# Editing a minibinder against a TfoX/Sxy family protein

The target is a TfoX/Sxy family protein from Amnibacterium sp.

Target sequence: MANRVPESDAVFRDVVAGYAGSPAIEVKRMFGSDALCVDGKIACFVNGSGRLVAKLPEETSERLTRVGLAEPMALGGRKPMRGWFSVPLTEEVDWFALAGEAVEHVHALEQDKIDRA

Starting binder: SELEEIAERVRELQRRAEELYERKISREERKRLFQRFDAAVDRIERLLARAERRGEGRSPRERAMRERLRRRLKEIGFMLMGLQAELEEEEEED

Here is the predicted structure of the unmutated complex.
Amino acid sequence: MANRVPESDAVFRDVVAGYAGSPAIEVKRMFGSDALCVDGKIACFVNGSGRLVAKLPEETSERLTRVGLAEPMALGGRKPMRGWFSVPLTEEVDWFALAGEAVEHVHALEQDKIDRA
Amino acid sequence: SELEEIAERVRELQRRAEELYERKISREERKRLFQRFDAAVDRIERLLARAERRGEGRSPRERAMRERLRRRLKEIGFMLMGLQAELEEEEEED
Repeated sequence: MANRVPESDAVFRDVVAGYAGSPAIEVKRMFGSDALCVDGKIACFVNGSGRLVAKLPEETSERLTRVGLAEPMALGGRKPMRGWFSVPLTEEVDWFALAGEAVEHVHALEQDKIDRA
Repeated sequence: SELEEIAERVRELQRRAEELYERKISREERKRLFQRFDAAVDRIERLLARAERRGEGRSPRERAMRERLRRRLKEIGFMLMGLQAELEEEEEED
């Protein structure tokens, strides 16, 4: 199978550029890679296999998992991180839309925390 | 050698990142530690870039070693990014 990492990096760069002008959204270089962040929290990034790793709302992750397009994200054989999924670069998936969903979801979770305080 | 020194820095970084993964750390401590990890990754990237410039046209073995170290460093970086995201969620639970 062809390695899609360089293509994935280029697509993510374009996705990030599309969100760069929004309040509360920022692109941060972290640990040698770019991450899309909202309210100081990580929303998504591209991993070493060229997949988009994102914090997704349950409806979206269930839909994508049902069709085999999302996999739960886990670090070093640990339990999957709740709400985090990896998604391939394919014609069936719109990374720009998913990044927006991740940003909105993370922002909403942060607002919920503030409302409960 | 220069590549051996870089390899040692990568191993040390990996060990420290794994220790973070296994321990609870305070919110204040997390911020300082992740800033130090970010700086360490940047330093190693610069050392690898310097080694490439000085070793250009050298043996295929040295080129392969530089590439393996870059891949290892990228893997550590993604582990740290995921760990920071996970710990940010733990903060929200507190």

All structures and effects here come from comparing computer predictions, not from measurement.

## Helix 3 and its surroundings

If the starting binder carried E88->Q in helix 3, would its predicted binding get stronger?

Result: Yes, it would. Like E88, Q88 touches target K41 and hydrogen-bonds to the backbone of target I42, but it also rests against I42. A neutral amide may suit that nonpolar neighbour better than a charge. Elsewhere, binder Y21 gains a hydrogen bond to the backbone of target G76. This mutant becomes the baseline, the best design so far, on which further edits are made.

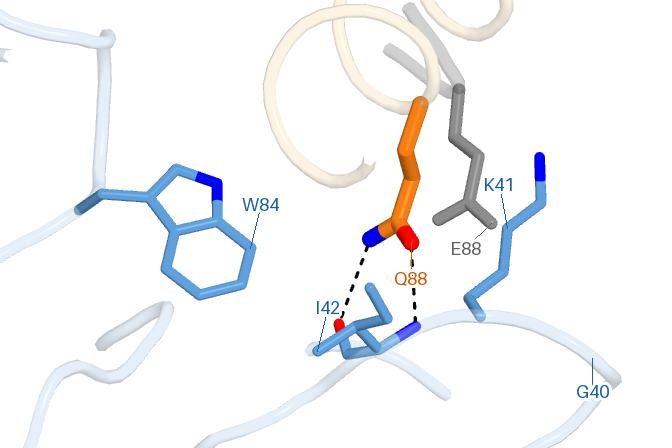
E88->Q, old side chain gray and new orange, with target G40, K41, I42 and W84 in blue. These views use one predicted model apiece and draw its polar contacts as dashes; the text counts only contacts that most of the models share.

What would you expect R23->E, in a binder loop, to do to binding strength?

Result: Probably nothing, as the prediction hardly moves. Binder R23 lies near the like charge of target R78, while E23 has no lasting target contact. Removing that apparent repulsion brings no clear benefit, and the baseline stays.

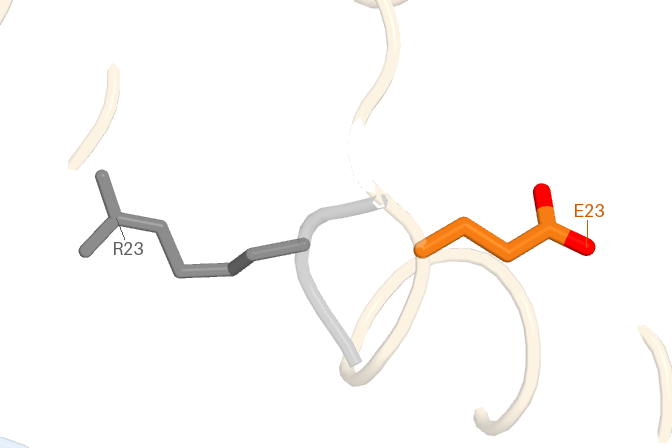
R23->E, with the old binder laid onto the new pose and no target residue near enough to draw.

Is the mutant with R23->L and F78->Y predicted to bind worse?

Result: No, about equally. Binder L23 makes no steady contact. In helix 3, Y78 keeps the ring's contacts with target V46, N47 and G48 and adds a hydrogen bond to target D9. Binder Y21 loses its bond to target G76, which may offset that gain. Neither edit is kept.

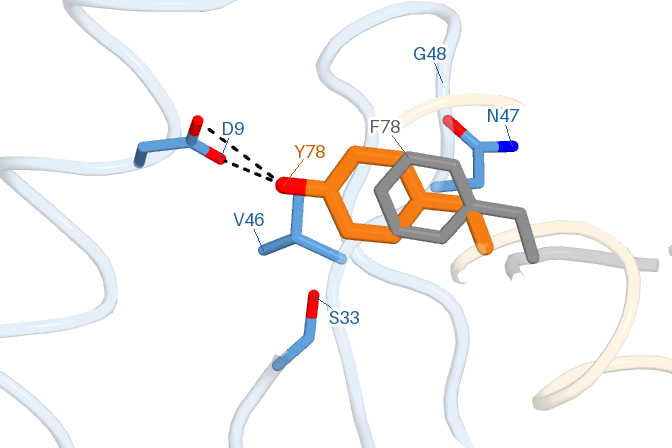
F78->Y with target D9, S33, V46, N47 and G48.

Is the mutant with L48->Y and F78->L predicted to improve on the baseline?

Result: Yes, it is an improvement. Binder position 48, in helix 2, has no stable target contact before or after. The smaller L78 keeps target N47 but gives up V46 and G48, while binder E86 gains packing against target R78. These contacts do not clearly explain the gain, and neither edit can be credited alone. Both enter the baseline.

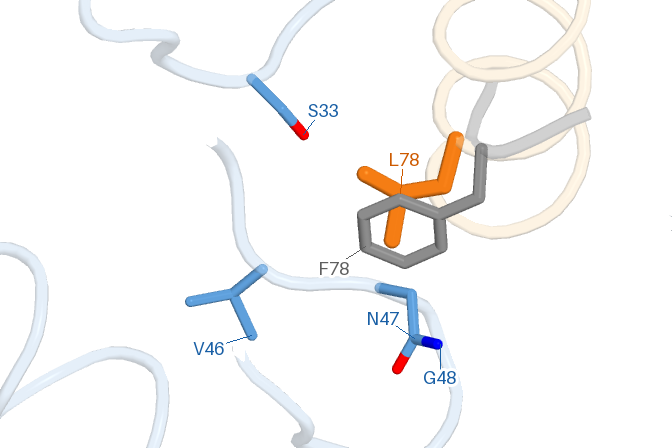
F78->L with target S33, V46, N47 and G48.

## The middle and end of helix 3

After M81->I and E86->R in the binder, does predicted binding go down?

Result: Yes, it goes down sharply. Binder I81 trades target A35 for F31. R86 loses the salt bridge that E86 makes with target R78, and binder Y21 loses its hydrogen bonds to the same target loop. A positive charge there is a plausible problem, though the branched isoleucine may contribute. Both edits are dropped.

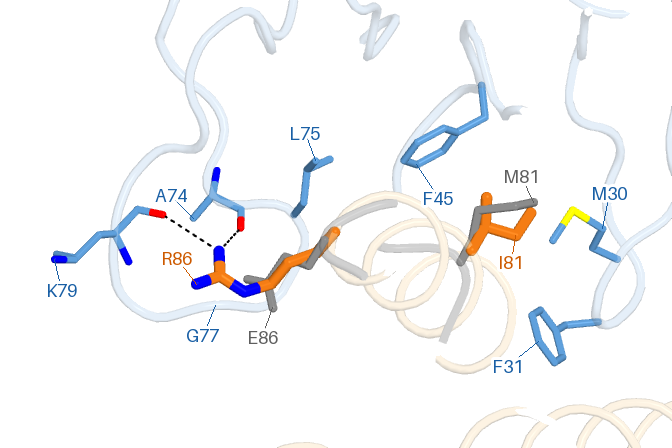
M81->I and E86->R with target M30, F31, F45, L75 and G77.

If the binder carried M81->L alone, would its modelled binding get stronger?

Result: No, it would stay about the same. Leucine keeps target M30 and F45, leaves S33 and A35, and picks up F31. This largely hydrophobic patch seems to accept either side chain. The baseline is unchanged.

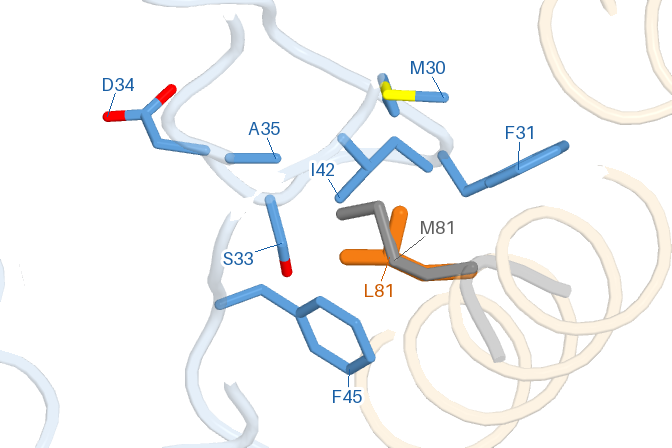
M81->L with target M30, F31, S33, A35 and F45.

What would you expect L78->Q with L80->M to do to binding?

Result: Probably weaken it, according to the prediction. Binder Q78 still meets target N47 and adds a hydrogen bond to target D9, while M80, like leucine, lies against target F31. However, binder Y21 loses its bond to target G76, and binder Q84 leaves target M30. The new polar contact apparently does not cover the pair's cost, and neither edit is kept.

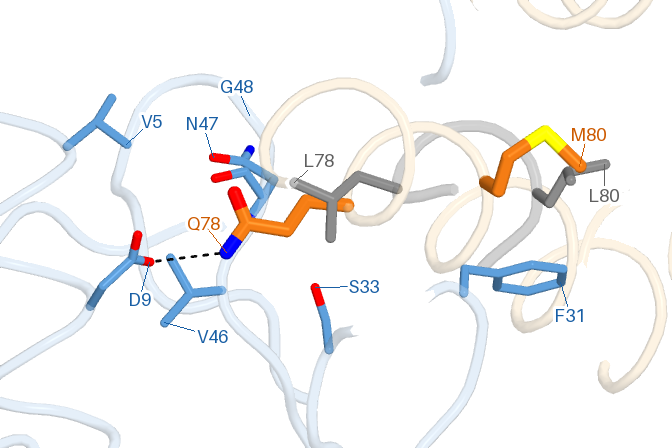
L78->Q and L80->M with target D9, F31, V46, N47 and G48.

Is the mutant with L83->M and E91->F expected to bind worse?

Result: Yes, far worse. Binder L83 sits against target L75, which M83 only grazes. Binder E91 has a marginal contact with target K41, whereas F91 finds no steady partner. Looser packing or a stranded hydrophobic ring could be responsible, though these small contact changes hardly explain so large a drop. The baseline stands.

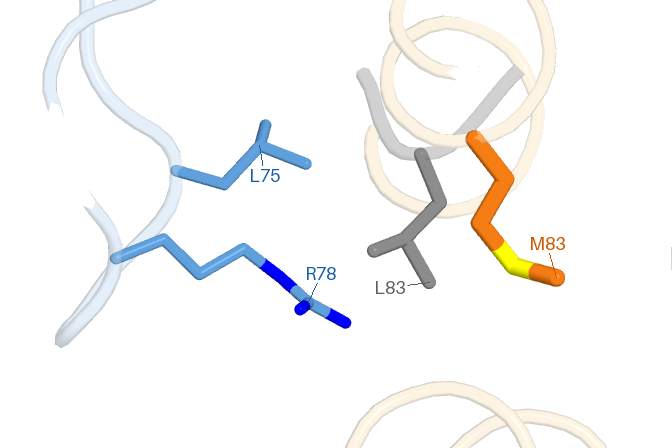
L83->M with target L75 and R78.

## The target loops around F31 and R78

Is the mutant with F34->Y and E86->R predicted to be an improvement?

Result: No, it is a large step backward. In helix 2, binder F34 touches target F31, a contact that Y34 loses. R86 again forfeits the salt bridge to target R78, and binder Y21 stops leaning on target L75 and R78. Contacts with both loops suffer, so the blame cannot be assigned. Both edits are discarded.

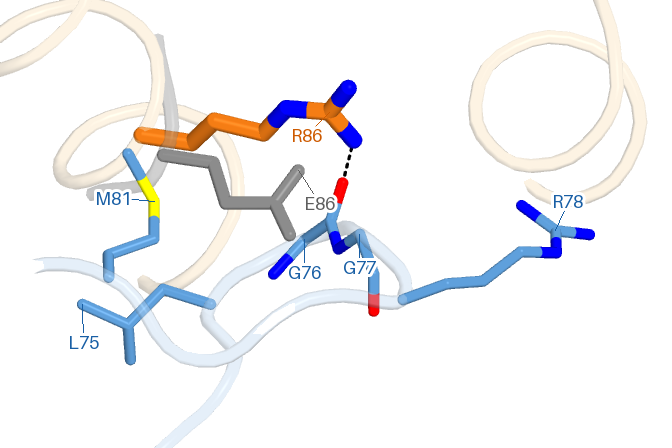
E86->R with target L75, G76, G77, R78 and M81.

After F34->I, does computed binding go down?

Result: Yes, it does. Isoleucine still reaches target F31, and binder M81 and Q84 now touch that ring too, although Q84 loses target M30. Merely touching F31 seems insufficient: the flat, unsubstituted ring of binder F34 may fit it better. The baseline keeps F34.

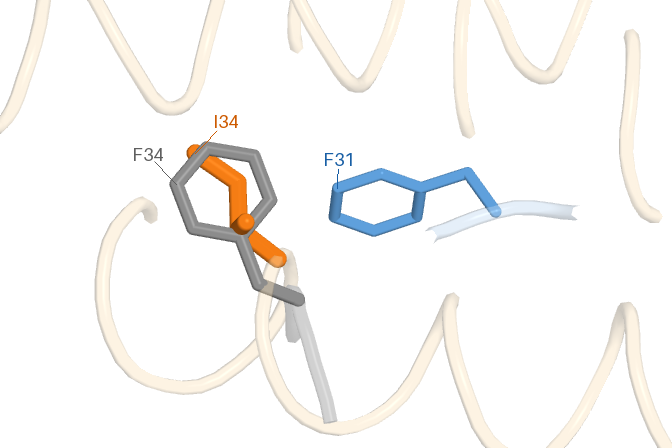
F34->I with target F31.

If the binder carried E89->R, late in helix 3, would predicted binding get stronger?

Result: No, it would stay about the same. Binder E89 forms a salt bridge with target K55 and a hydrogen bond with target W84. Arginine gives these up and lies along target M81, R82 and W84, while binder E91 gains a salt bridge to target K41. The polar bonds of E89 appear replaceable, but the edit is not adopted.

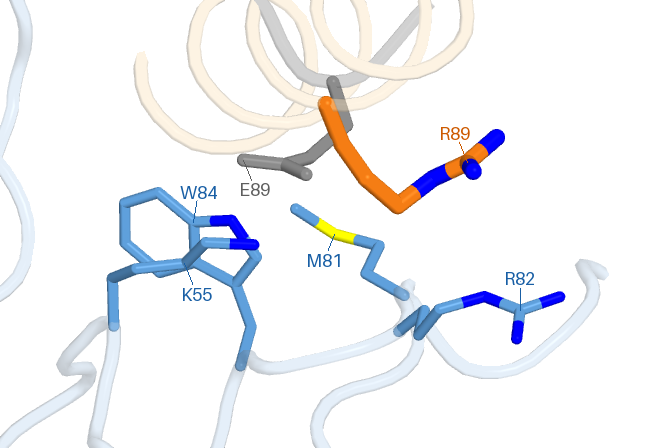
E89->R with target K55, M81, R82 and W84.

What, if anything, would you expect E86->A to do to binding?

Result: It is predicted to weaken it. Binder E86 touches target L75, R78 and M81, whereas alanine reaches only M81 and cannot form a salt bridge. Binder E90 pairs with target R78 instead, but binder Y21 loses its packing against that arginine. The substitute bridge apparently does not make up the difference, so E86 stays.

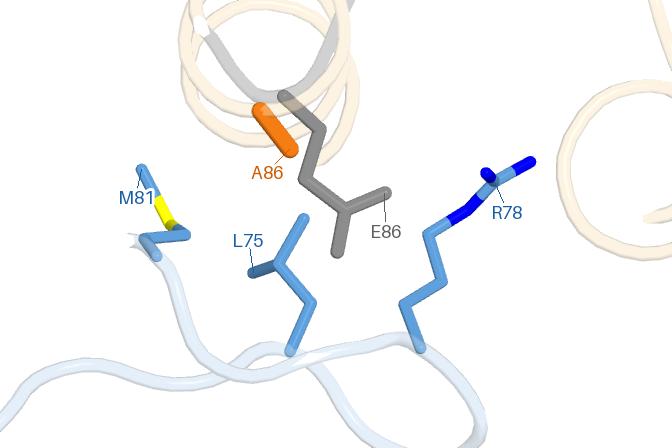
E86->A with target L75, R78 and M81.

Is the E86->W mutant predicted to bind worse?

Result: Yes, much worse. Tryptophan retains target L75 and M81 but loses R78, and binder Y21 again stops resting against R78. Bulk seems a poor substitute for a negative charge facing this arginine. The edit is rejected.

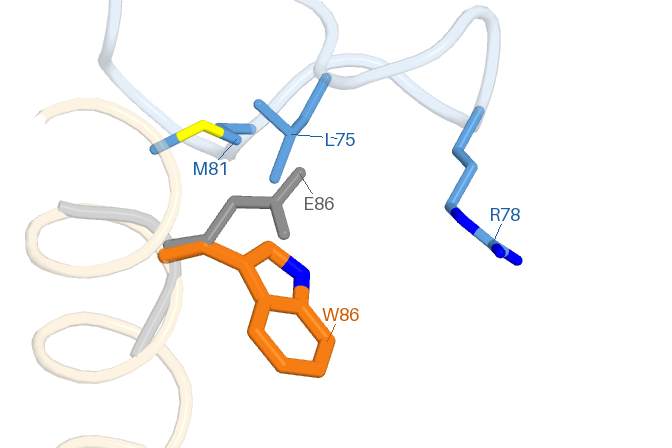
E86->W with target L75, R78 and M81.

Is the mutant with M81->V and E86->Y predicted to improve on the baseline?

Result: No, it falls far behind. The short binder V81 holds target M30 and F45 but misses S33 and A35. Y86, like tryptophan, touches target L75 and M81 without the bridge to R78. This fits a preference for glutamate at binder position 86, although valine may share the blame. Neither edit is kept.

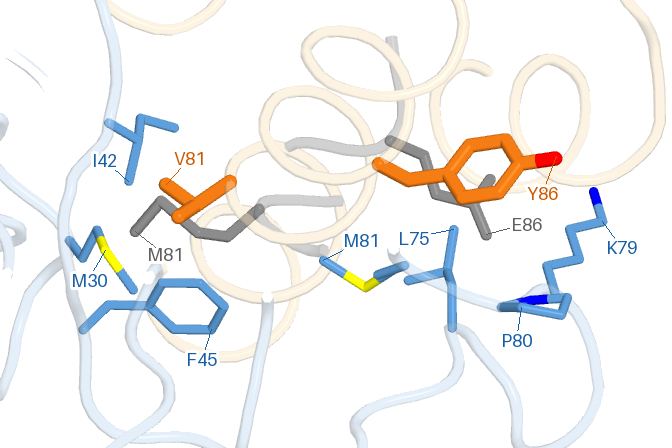
M81->V and E86->Y with target M30, I42, F45, L75 and M81.

## Around target F31 and the nearby strands

After D38->N in helix 2 and G77->D in helix 3, does modelled binding go down?

Result: Yes, steeply. Binder D38 hydrogen-bonds to the backbone of target F31, while N38 merely brushes target K28. Binder G77 lies just within reach of F31, whereas D77 presses on target M30 and S33. Binder F34 and F37 both lose F31, suggesting that one or both edits unseat that ring. The baseline remains.

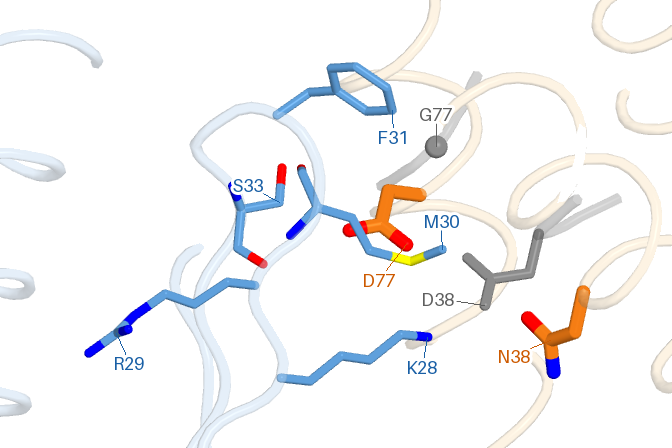
D38->N and G77->D with target K28, R29, M30, F31 and S33.

If the binder carried F37->W in helix 2, would predicted binding get stronger?

Result: No, it would weaken greatly. Both rings contact target F31, and the only loss is the packing of binder E86 against target R78, so the contacts do not explain the size of the drop. The larger indole may fit poorly around F31. Binder F37 is retained.

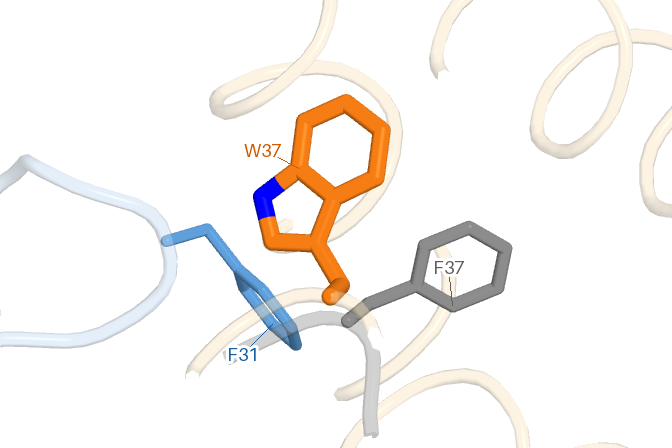
F37->W with target F31.

What would you expect F37->M with A85->V to do to binding?

Result: Probably weaken it, the prediction says. In helix 3, V85 adds target I42 and M81 to alanine's contact with W84. But M37 loses target F31, as do binder F34 and D38, including the backbone hydrogen bond. Disruption around F31 plausibly outweighs the added packing, though the edits are not separated. Both are dropped.

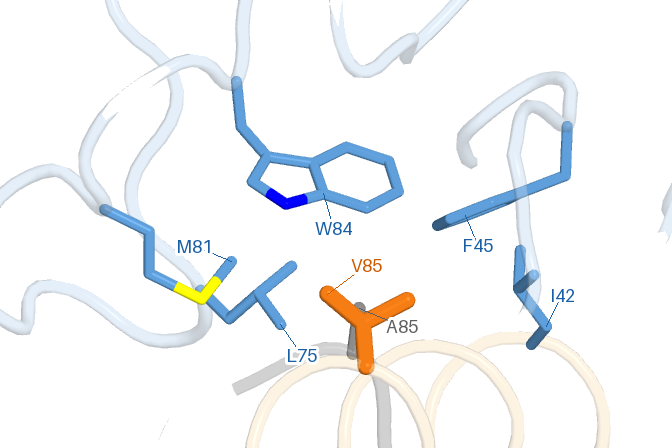
A85->V with target I42, F45, L75, M81 and W84.

Is the binder's G77->A mutant expected to bind worse?

Result: Yes, far worse. Glycine only skims target F31, whereas alanine bears directly on it, and binder E86 loses packing against target R78. Glycine probably leaves room for the F31 ring that even a methyl group intrudes upon, which would also fit the mutant carrying aspartate here. The baseline keeps G77.

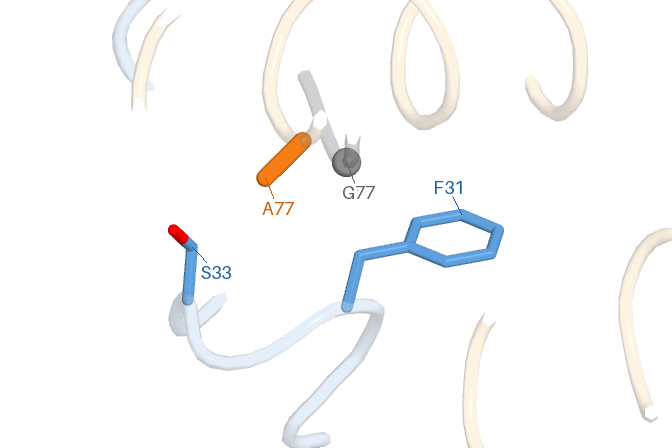
G77->A with target F31 and S33.

Is the mutant with M81->L and E89->V predicted to improve on the baseline?

Result: Yes, it is an improvement. Binder L81 again meets target M30, F31 and F45. V89 exchanges the polar bonds to target K55 and W84 for a nonpolar contact with target M81, and binder E91 gains a salt bridge to target K41. Since M81->L alone changes little, the gain probably comes from valine or from the combination. Both edits are carried forward.

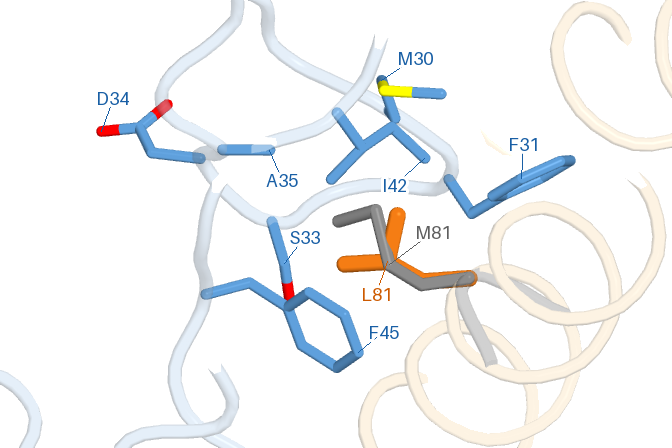
M81->L with target M30, F31, S33, A35 and F45.

## The whole interface

The best design carries L48->Y, F78->L, M81->L, E88->Q and E89->V. It is predicted to bind far better than the start, and its interface is modelled with confidence.

Final binder: SELEEIAERVRELQRRAEELYERKISREERKRLFQRFDAAVDRIERLYARAERRGEGRSPRERAMRERLRRRLKEIGLMLLGLQAELQVEEEED

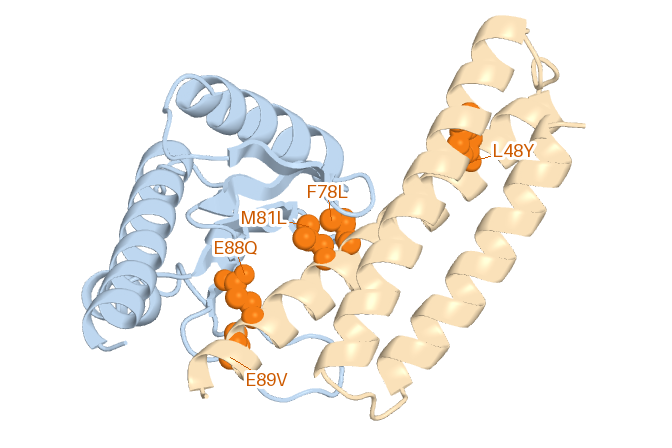
The final complex, target pale blue and binder pale orange, with side chains that differ from the start as orange spheres.

The predictions favor a closely fitted pocket for target F31: phenylalanines at binder positions 34 and 37, D38 bonding to the target backbone, and glycine at 77. Binder V41 and L80 also line this pocket, and either methionine or leucine at 81 covers target M30 and F45. At the target's R78 loop, they favor binder E86 for its salt bridge, with binder Y21 and L83 resting against target L75.

Elsewhere on helix 3, they prefer glutamine to glutamate at 88. Leucine at 78 and valine at 89 are favored too, but are seen only alongside Y48 and L81 respectively.

The predictions argue against enlarging binder G77 or F37, replacing the F34 ring, or removing the negative charge at 86. Mutants that add a hydrogen bond from binder position 78 to target D9, or remove the positive charge at binder position 23, show no predicted gain.